# Shaping a minibinder for an archaeal integrase domain

The starting design is an 84-residue minibinder that rests two helices against the integrase SSV1 C-terminal domain-containing protein of a Candidatus Bathyarchaeota archaeon. All structures and binding effects here come from computation, not measurement.

Target: MTWTGRNGDDLIIKRLTRIVDADEILEWIRNVKAACPEYAVFLDLMAATGLRYEEAVNCWNLIIRLNGENRLEEYYRAEAEVLEHFRFKEIFIRRSKKAFISFAAKELIEKITGSKPLSAYVLPNRIKRKGLRQRFSDIREFHASVLTRYLRQPEIDFLHGRVSTSVFMRNYFNPAWIKDLKKRTLQAAEEILKKIV

Starting binder: SRAAIMKAILEQLFLTELFIHMNEDEIQDLTEEIREVREALAQDPNNPDLLAKEEMDMARRKESKRQLAALLPMQKVLREMRDQ

The two are predicted to dock like this:
Amino acid sequence: MTWTGRNGDDLIIKRLTRIVDADEILEWIRNVKAACPEYAVFLDLMAATGLRYEEAVNCWNLIIRLNGENRLEEYYRAEAEVLEHFRFKEIFIRRSKKAFISFAAKELIEKITGSKPLSAYVLPNRIKRKGLRQRFSDIREFHASVLTRYLRQPEIDFLHGRVSTSVFMRNYFNPAWIKDLKKRTLQAAEEILKKIV
Amino acid sequence: SRAAIMKAILEQLFLTELFIHMNEDEIQDLTEEIREVREALAQDPNNPDLLAKEEMDMARRKESKRQLAALLPMQKVLREMRDQ
């Protein structure tokens, strides 16, 4: 609809046409991987964790830097398969955008440690030069939609950092709760990753 | 062993201090956000979304203050254990 009532109506139409279709975002990811194979693992990180683009870039670079310094265990607890973003609060705990933890399989983390650091600007510019549009934020929305088949909404909010510090503390340090959450979250991530091989 | 106990004390102290600082930051952010919501309510007093946001922000700040009050004595105890 492109008629002359264009101010509010145009904005509403743009929002509606940005409703994420699961097949479209999966195909977009595959297309980006094919066009920019050096960033395939980074897209896997985004799809498996649902991190915002800036958070994923910071996570990626932090893993590589700490691994090079033999300090990766300060961030990634391999036995629990968890990235503890909250330990680096200056990076991940912002006023309105927070990431406390992400579950991630050891195999994915190992692939990241073998990769090069990423500039936040390089990948979007490379995608643009290949004729592809920017859809990084749609990955997070898609991740949340897949999680609805494995988790309840408060658990998704927890993983996406939409909780207070107090709520995070009470739940993360409950061993039975976090173990079950990890299991179901990694199952969802595995489903996603199989579809974007 | 004494080394293992000290390591556990230091890890717990680190986490306690980290969460003290996170709660302090959150209280400051919520205080500012409440001020902004109240300014917006002055322009639109019966907006149900703004009223709900104010109530939610106030409840979250109260919870964060309660958590901070619990963490400060824990920090004191852990520091005393470290220094023994």
């Amino acid at each position: 609809m492109t008629w002359t009532g264009r101010n509010g109506d145009d904005l509403i139409i743009k929002r509606l046409t940005r409703i994420v279709d699961a097949d479209e975002i999966l195909e977009w990811i595959r297309n980006v991987k094919a066009a920019c194979p050096e960033y395939a693992v980074f897209l896997d990180l985004m799809a498996a964790t649902g991190l915002r683009y800036e958070e994923a870039v910071n996570c990626w670079n932090l893993i590589i830097r700490l691994n090079g310094e033999n300090r990766l265990e300060e961030y990634y607890r391999a036995e629990a398969e968890v990235l503890e973003h909250f330990r680096f609060k200056e990076i991940f705990i912002r006023r309105s955008k927070k990431a406390f933890i992400s579950f991630a399989a050891k195999e994915l983390i190992e692939k990241i440690t073998g990769s090069k650091p990423l500039s936040a600007y390089v990948l979007p510019n490379r995608i643009k030069r290949k004729g592809l549009r920017q859809r990084f934020s749609d990955i997070r929305e898609f991740h949340a939609s897949v999680l609805t088949r494995y988790l309840r909404q408060p658990e998704i909010d927890f993983l996406h950092g939409r909780v207070s510090t107090s709520v995070f503390m009470r739940n993360y340090f409950n061993p039975a709760w976090i173990k079950d959450l990890k299991k179901r979250t990694l199952q969802a991530a595995e489903e996603i990753l199989k579809k974007i091989v | 062993s004494r080394a293992a106990i000290m390591k556990a004390i230091l890890e717990q102290l680190f986490l306690t201090e980290l969460f003290i600082h996170m709660n302090e930051d959150e209280i400051q952010d919520l205080t500012e956000e409440i001020r902004e919501v109240r300014e917006a309510l002055a322009q639109d007093p019966n907006n149900p979304d703004l009223l709900a946001k104010e109530e939610m922000d106030m409840a979250r700040r109260k919870e964060s203050k309660r958590q901070l009050a619990a963490l400060l004595p824990m920090q004191k105890v852990l520091r005393e254990m470290r220094d023994q």

Helix 1 supplies most of the interface. The binder's L15, L18, F19 and M22 cover a hydrophobic target surface that includes F86, F100, M169 and F173, while its E11, D25, E26 and E36 pair with the target's R87, K89, K98 and R95, respectively. Helix 2 lies against the target's S166, M169 and R170.

Every mutation is in the binder. Each variant is built on and compared with the template, the best design so far.

## Helix 1 and its flanking contacts

Is L18S+E26R+D29P likely to strengthen binding? No, it probably weakens it greatly, and no reliable pose emerges. Serine gives up leucine's cover of target F86 and K89. Arginine puts a positive charge where E26 pairs with target K98 and hydrogen-bonds to T165. Proline, replacing an aspartate beside target R95, tends to break helices. Any of these could be responsible.

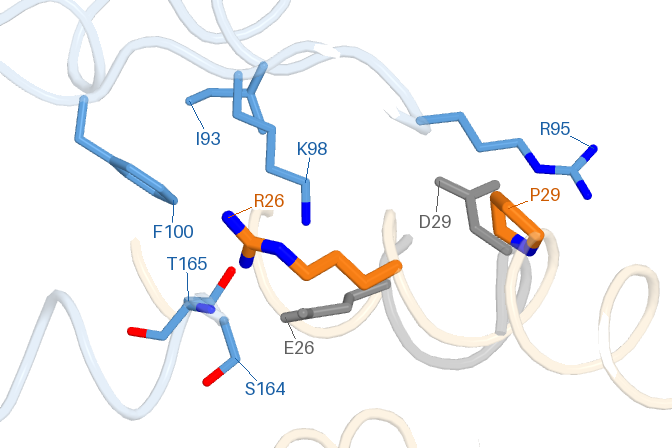
E26R and D29P are laid onto the earlier pose near target R95, K98 and T165, with old side chains gray, new ones orange and target residues blue. Dashes in these pictures mark polar contacts in a single prediction; only those that persist from model to model count as bonds in the text.

Is there any binding penalty from R2Y? None is predicted, and no bonus either. Neither arginine nor tyrosine keeps a steady hold on the target from the start of helix 1. The template stays.

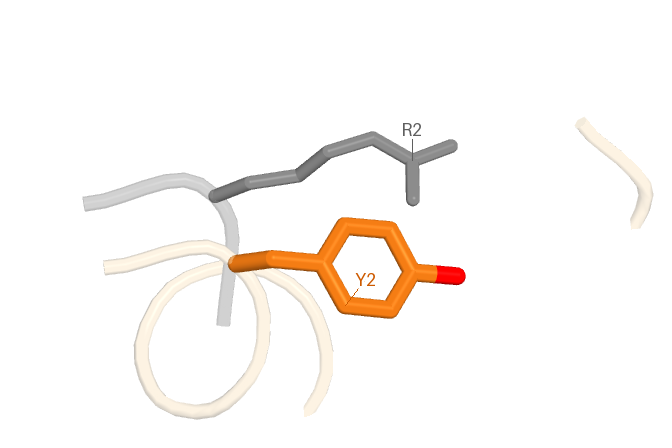
R2Y is shown with no target residue close enough to draw.

Does H21W+E33Y+L71W make the binder bind better? Yes, predicted binding goes up, and this becomes the template. H21 and E33 only graze target K89 and R95, whereas W21 lies against F86 and K89, and Y33 against R95. W71 adds target F173 to leucine's M169 contact. Broad rings suit both aromatic partners and long basic side chains, though no mutation is isolated. The pose also shifts: binder F14 gains target V82, E84 and F86, while binder E11 loses R87.

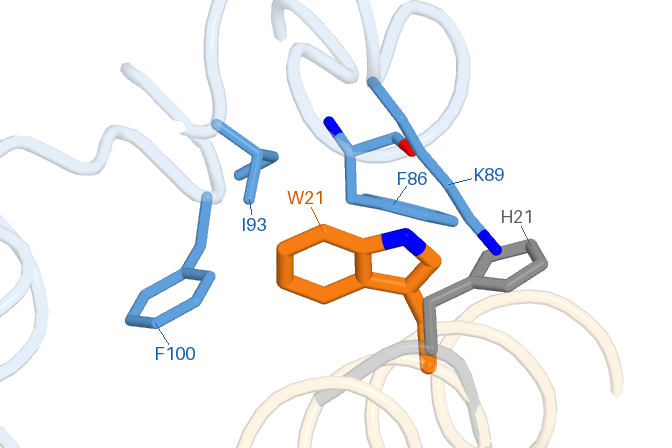
H21W is shown near target F86 and K89, with the old binder laid onto the new pose.

Does L18I+D25F leave binding unchanged? No, predicted binding falls sharply and the pose becomes uncertain. L18 sits among target F86, I101 and F158, where isoleucine's branch near the backbone may fit poorly. Phenylalanine cannot keep D25's salt bridge to target K98 and may crowd I93. Their separate costs are unknown.

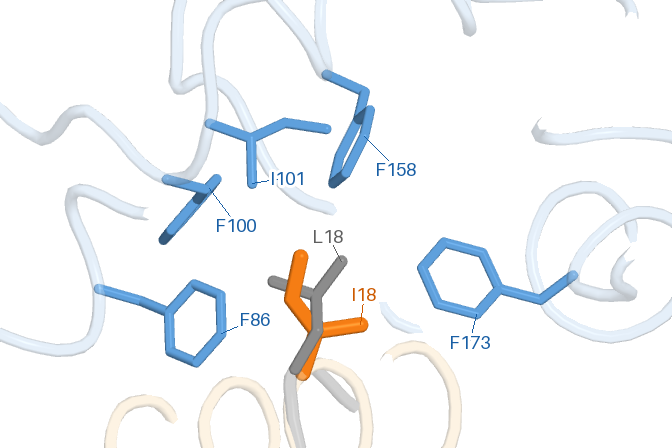
L18I is shown among target F86, F100, I101, F158 and F173.

Where does L15I+T16I+M22F land relative to the template? Below it in predicted binding. L15 nestles against target F173, N174, P175 and I178, and T16 brushes F173, but neither isoleucine holds a steady contact. M22 fits among target F100, F158, T165 and F168, whereas F22 meets R140, E141, A144 and H160 in a different pose. A rigid ring may not fit where flexible methionine does.

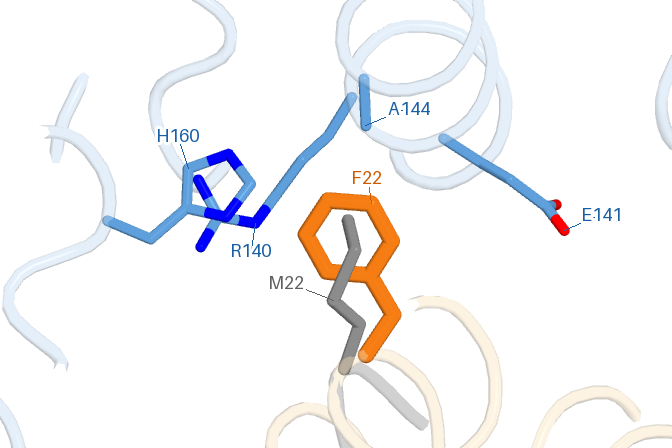
M22F is shown near target R140, E141, A144 and H160, with the old binder laid onto the new pose.

How does S1G affect binding? It is predicted to be essentially unchanged, so the template stays. Neither residue steadily touches the target. Target F173 trades a contact with binder W71 for one with L18, to no evident net effect.

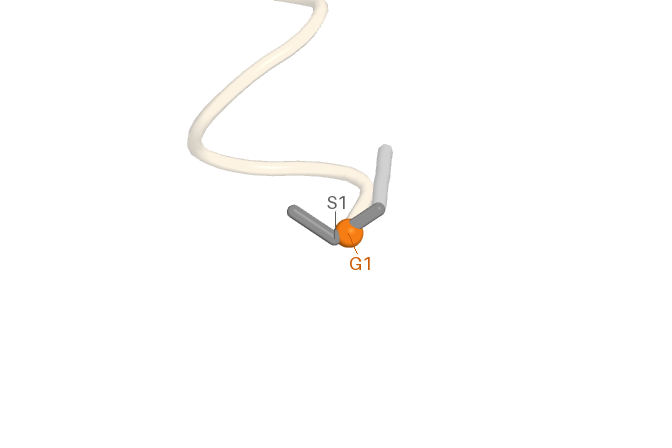
S1G is shown with no target residue within drawing range.

## The hydrophobic face and its charged neighbors

Is W21H+N23L likely to strengthen binding? Yes, likely, and the pair is carried forward. Histidine keeps tryptophan's contact with target F86 but loses K89. Leucine lies against target S166, where asparagine meets T165, and binder E26 trades its T165 hydrogen bonds for one to the S166 backbone. A nonpolar residue at 23 may be cheaper to bury, although the gain could come from either mutation.

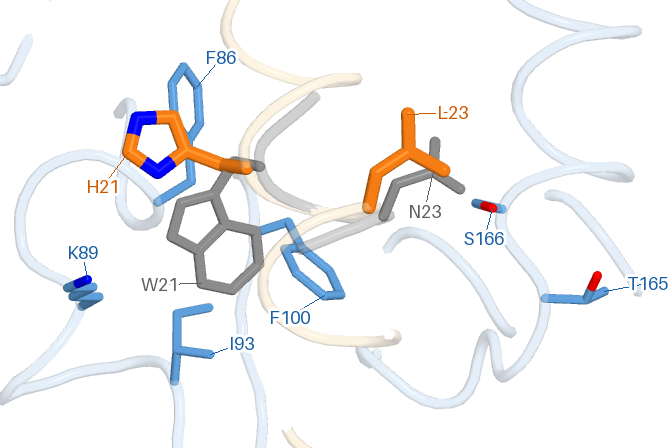
W21H and N23L are shown near target F86, K89, T165 and S166.

Does L18M+F19L+M22E carry a binding penalty? Yes, a large one is predicted. In the template, L18 touches target F86 and I101, F19 touches M169 and F173, and M22 touches F100 and F158. The variant sits differently, with M18 and L19 beside target E141, and E22 forming salt bridges with R52, R140 and R162. Burying a charge on the original hydrophobic surface is plausibly too costly, and the reshaped neighbors may contribute.

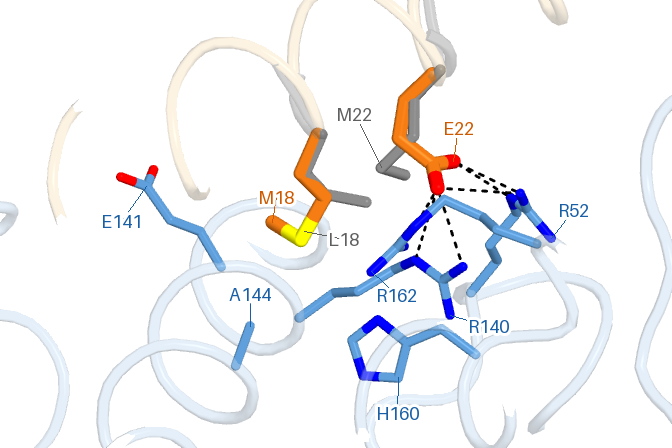
M22E and L18M are shown near target R52, R140, E141 and R162, with the old binder laid onto the new pose.

Does E11S+E17F+H21W give tighter binding? No, it is predicted to bind far worse. Serine loses E11's faint contact with target K179. F17 lies against target F86 and R87 but forfeits glutamate's salt bridge to R87. W21 reaches target K89 and I93 as well as F86, yet binder F14 loses V82 and I101, and L18 loses I101. The added rings may pry these neighbors away. Tryptophan at 21 belongs to an earlier improvement, so any harm from it presumably depends on context.

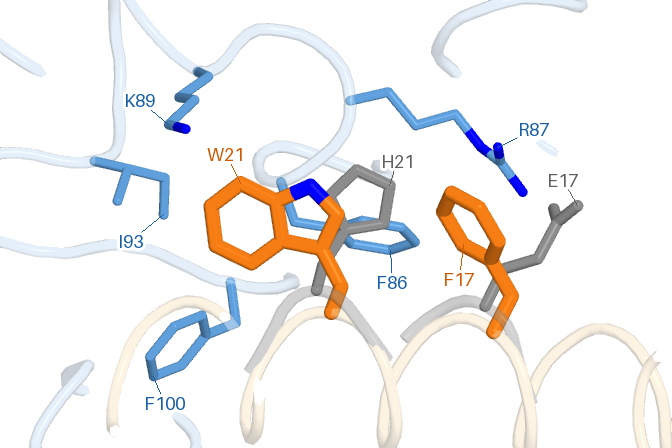
H21W and E17F are shown near target F86, R87, K89 and I93.

Does E11Q leave binding as it is? No, predicted binding goes down and the pose changes. E11 only skims target K179, and Q11 has no steady partner. The negative charge may help orient the binder, but so faint a contact does not fully explain the loss.

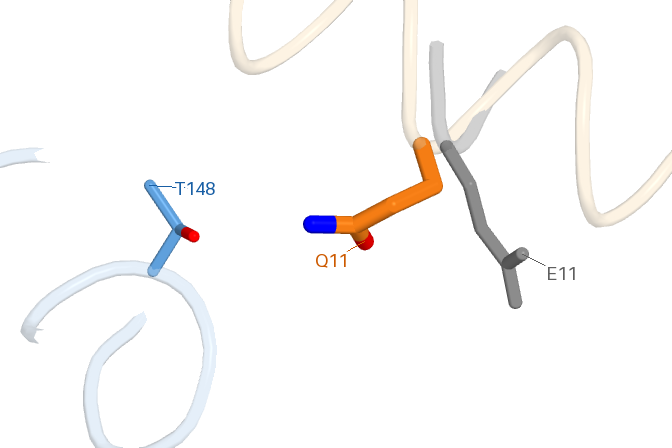
E11Q is shown near target T148, with the old binder laid onto the new pose.

Where does F19G stand against the template? Far below it in predicted binding, with no dependable pose. F19 spans target S166, M169, R170 and F173. Glycine removes that whole side chain and favors helices poorly, so it probably both leaves a gap and loosens helix 1.

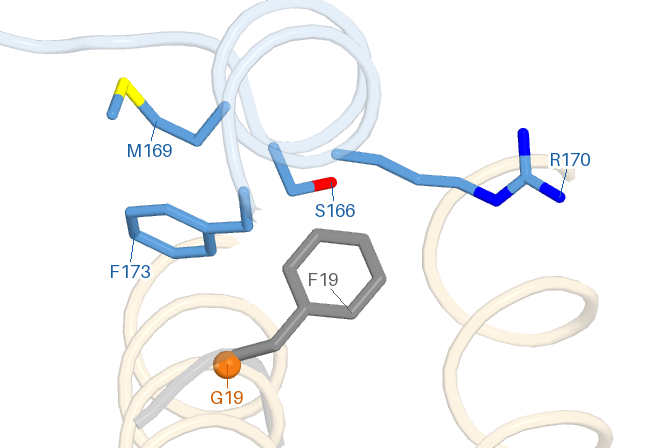
F19G is laid onto the earlier pose near target S166, M169, R170 and F173.

What does F14E do to binding? The prediction is severe impairment, and the binder finds no settled placement. F14 covers target R77, V82, E84, F86 and I101. Glutamate would put a charge against hydrophobic side chains and near the like-charged E84, which probably outweighs any attraction to R77.

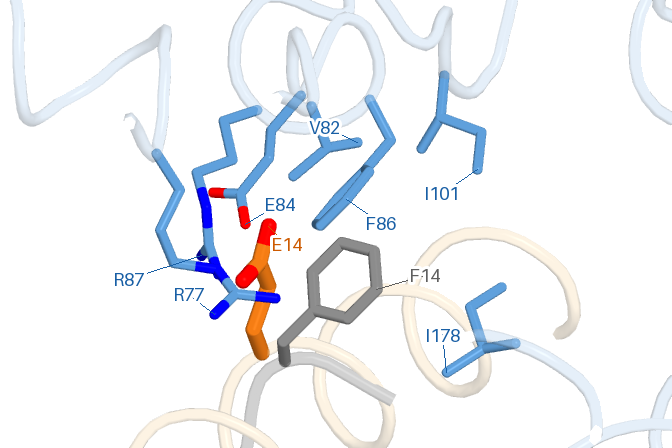
F14E is laid onto the earlier pose near target R77, V82, E84, F86 and I101.

## Helix 2 and the edges of the interface

Is W71D likely to strengthen binding? Yes, likely, making it the new template. By now W71 only grazes target R170, whereas aspartate forms a salt bridge with it. Binder F19, L23 and E26 also gain contacts with target T165, the latter two giving up S166. A small charged partner appears to serve better here than a poorly seated ring.

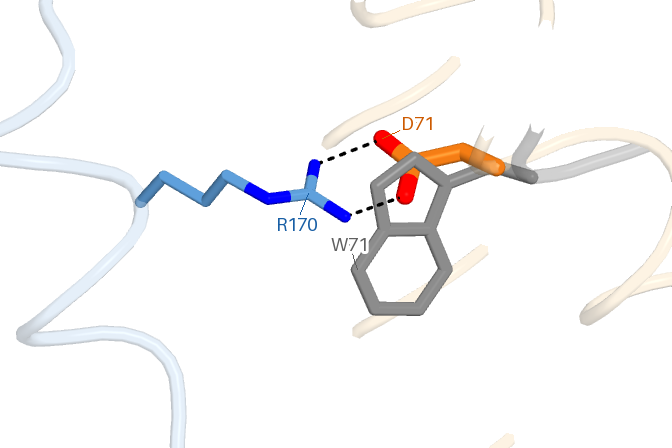
W71D is shown beside target R170.

Is there a binding cost to E17R+F19M? Yes, a heavy one is predicted. Arginine places a like charge where E17 pairs with target R87, and methionine removes the ring that meets T165, R170 and F173. The binder adopts another pose, with R17 hydrogen-bonded to target Q153 and M19 against R15, E141 and S145. Either change could dislodge it.

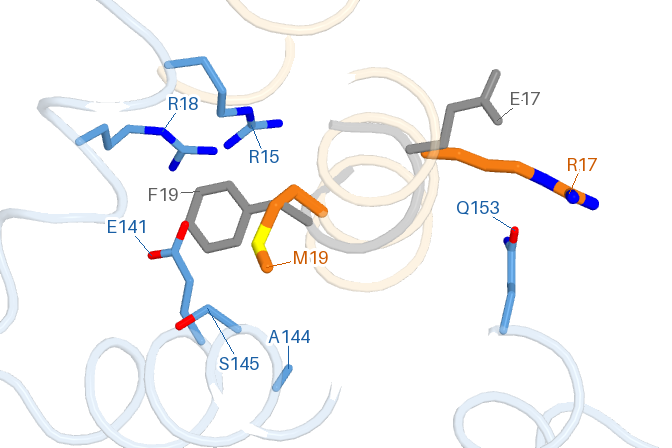
F19M and E17R are shown near target R15, E141, S145 and Q153, with the old binder laid onto the new pose.

Does D25T+Q28K+D71L make the binder hold the target better? Yes, predicted binding rises, and these mutations enter the template. T25 loses aspartate's salt bridge to target K98 but still touches I93 and K98, and adds F100. Position 28 has no steady contact before or after. L71 exchanges the salt bridge with target R170 for contact with M169 and F173, while binder F19 settles against F168 and M169. Better nonpolar contact may outweigh the lost charge pairs, though no single mutation can be credited.

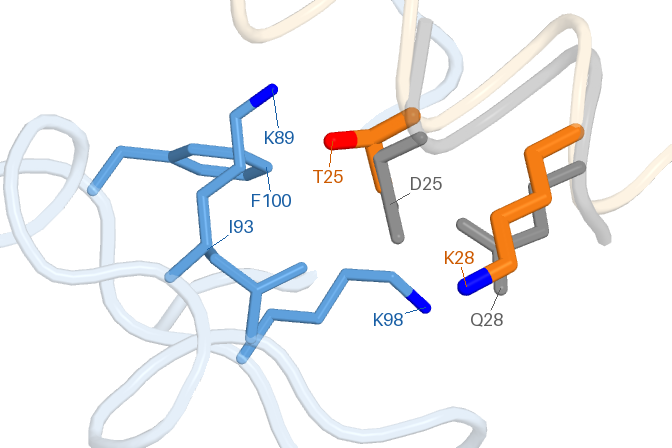
D25T and Q28K are shown near target K89, I93, K98 and F100.

Does T16I+Y33H+Q67R leave binding unchanged? No, it is predicted to drop. I16 firms up threonine's light contact with target F173, but H33 only brushes R95, which tyrosine lies against. Q67 touches target S166 and M169 and hydrogen-bonds to the S166 backbone, whereas R67 merely skims M169. Binder E26 also loses its bond to that backbone. These losses seem to exceed the gain.

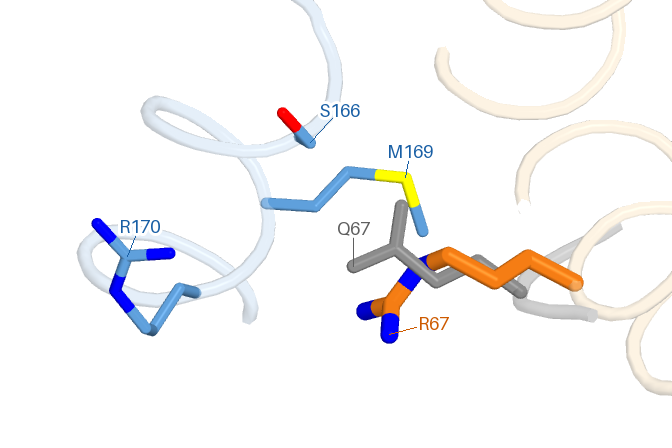
Q67R is shown near target S166, M169 and R170.

Where does E17K+L18R+S64N fall relative to the template? Far beneath it in predicted binding, without a trustworthy pose. Lysine would face target R87 in place of E17's salt bridge, and arginine would push a charge into L18's site among F86, I101 and F158. Both look costly. S64 only grazes target S166, and asparagine's effect there is unknown.

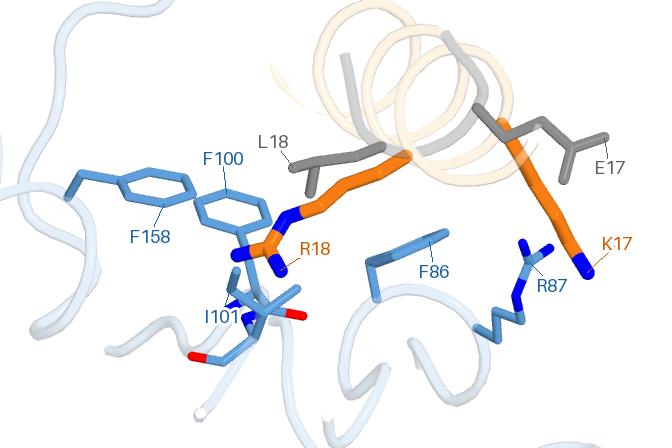
L18R and E17K are laid onto the earlier pose near target F86, R87, I101 and F158.

## The interface as a whole

The best design is the D25T+Q28K+D71L variant. It differs from the start by N23L+D25T+Q28K+E33Y, with H21 and L71 restored, and is predicted to bind far better through a confidently modelled interface.

Final binder: SRAAIMKAILEQLFLTELFIHMLETEIKDLTEYIREVREALAQDPNNPDLLAKEEMDMARRKESKRQLAALLPMQKVLREMRDQ

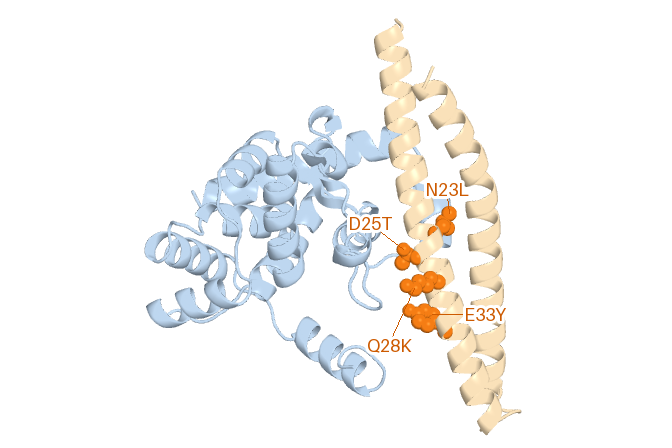
The final complex shows the target in pale blue, the binder in pale orange and side chains that differ from the start as orange spheres.

The predictions favor a well-fitted hydrophobic face on helix 1. Single mutations best support phenylalanine at binder 14, over target V82, F86 and I101, and at 19, against M169 and F173. Combined mutations suggest keeping binder L15 by target P175 and I178, L18 by F86 and I101, and M22 by F100 and F158.

Around that face, they favor acids opposite basic residues: binder E11, E17, E24 and D29 meet target K179, R87, K89 and K98, respectively, while E32 and E36 meet R95. Binder E26 and Q67 supply hydrogen bonds around target T165 and S166. The best combination also has nonpolar L23 by target T165, compact T25 by F100 and aromatic Y33 by R95. Binder position 71 can use leucine against target M169 and F173 or aspartate against R170.

The predictions disfavor charges in the hydrophobic face, shrinking F19 and removing the negative charge at 11 or 17. Even conservative swaps in that face appear risky, and new contacts do not help when they come with a loss of the original site.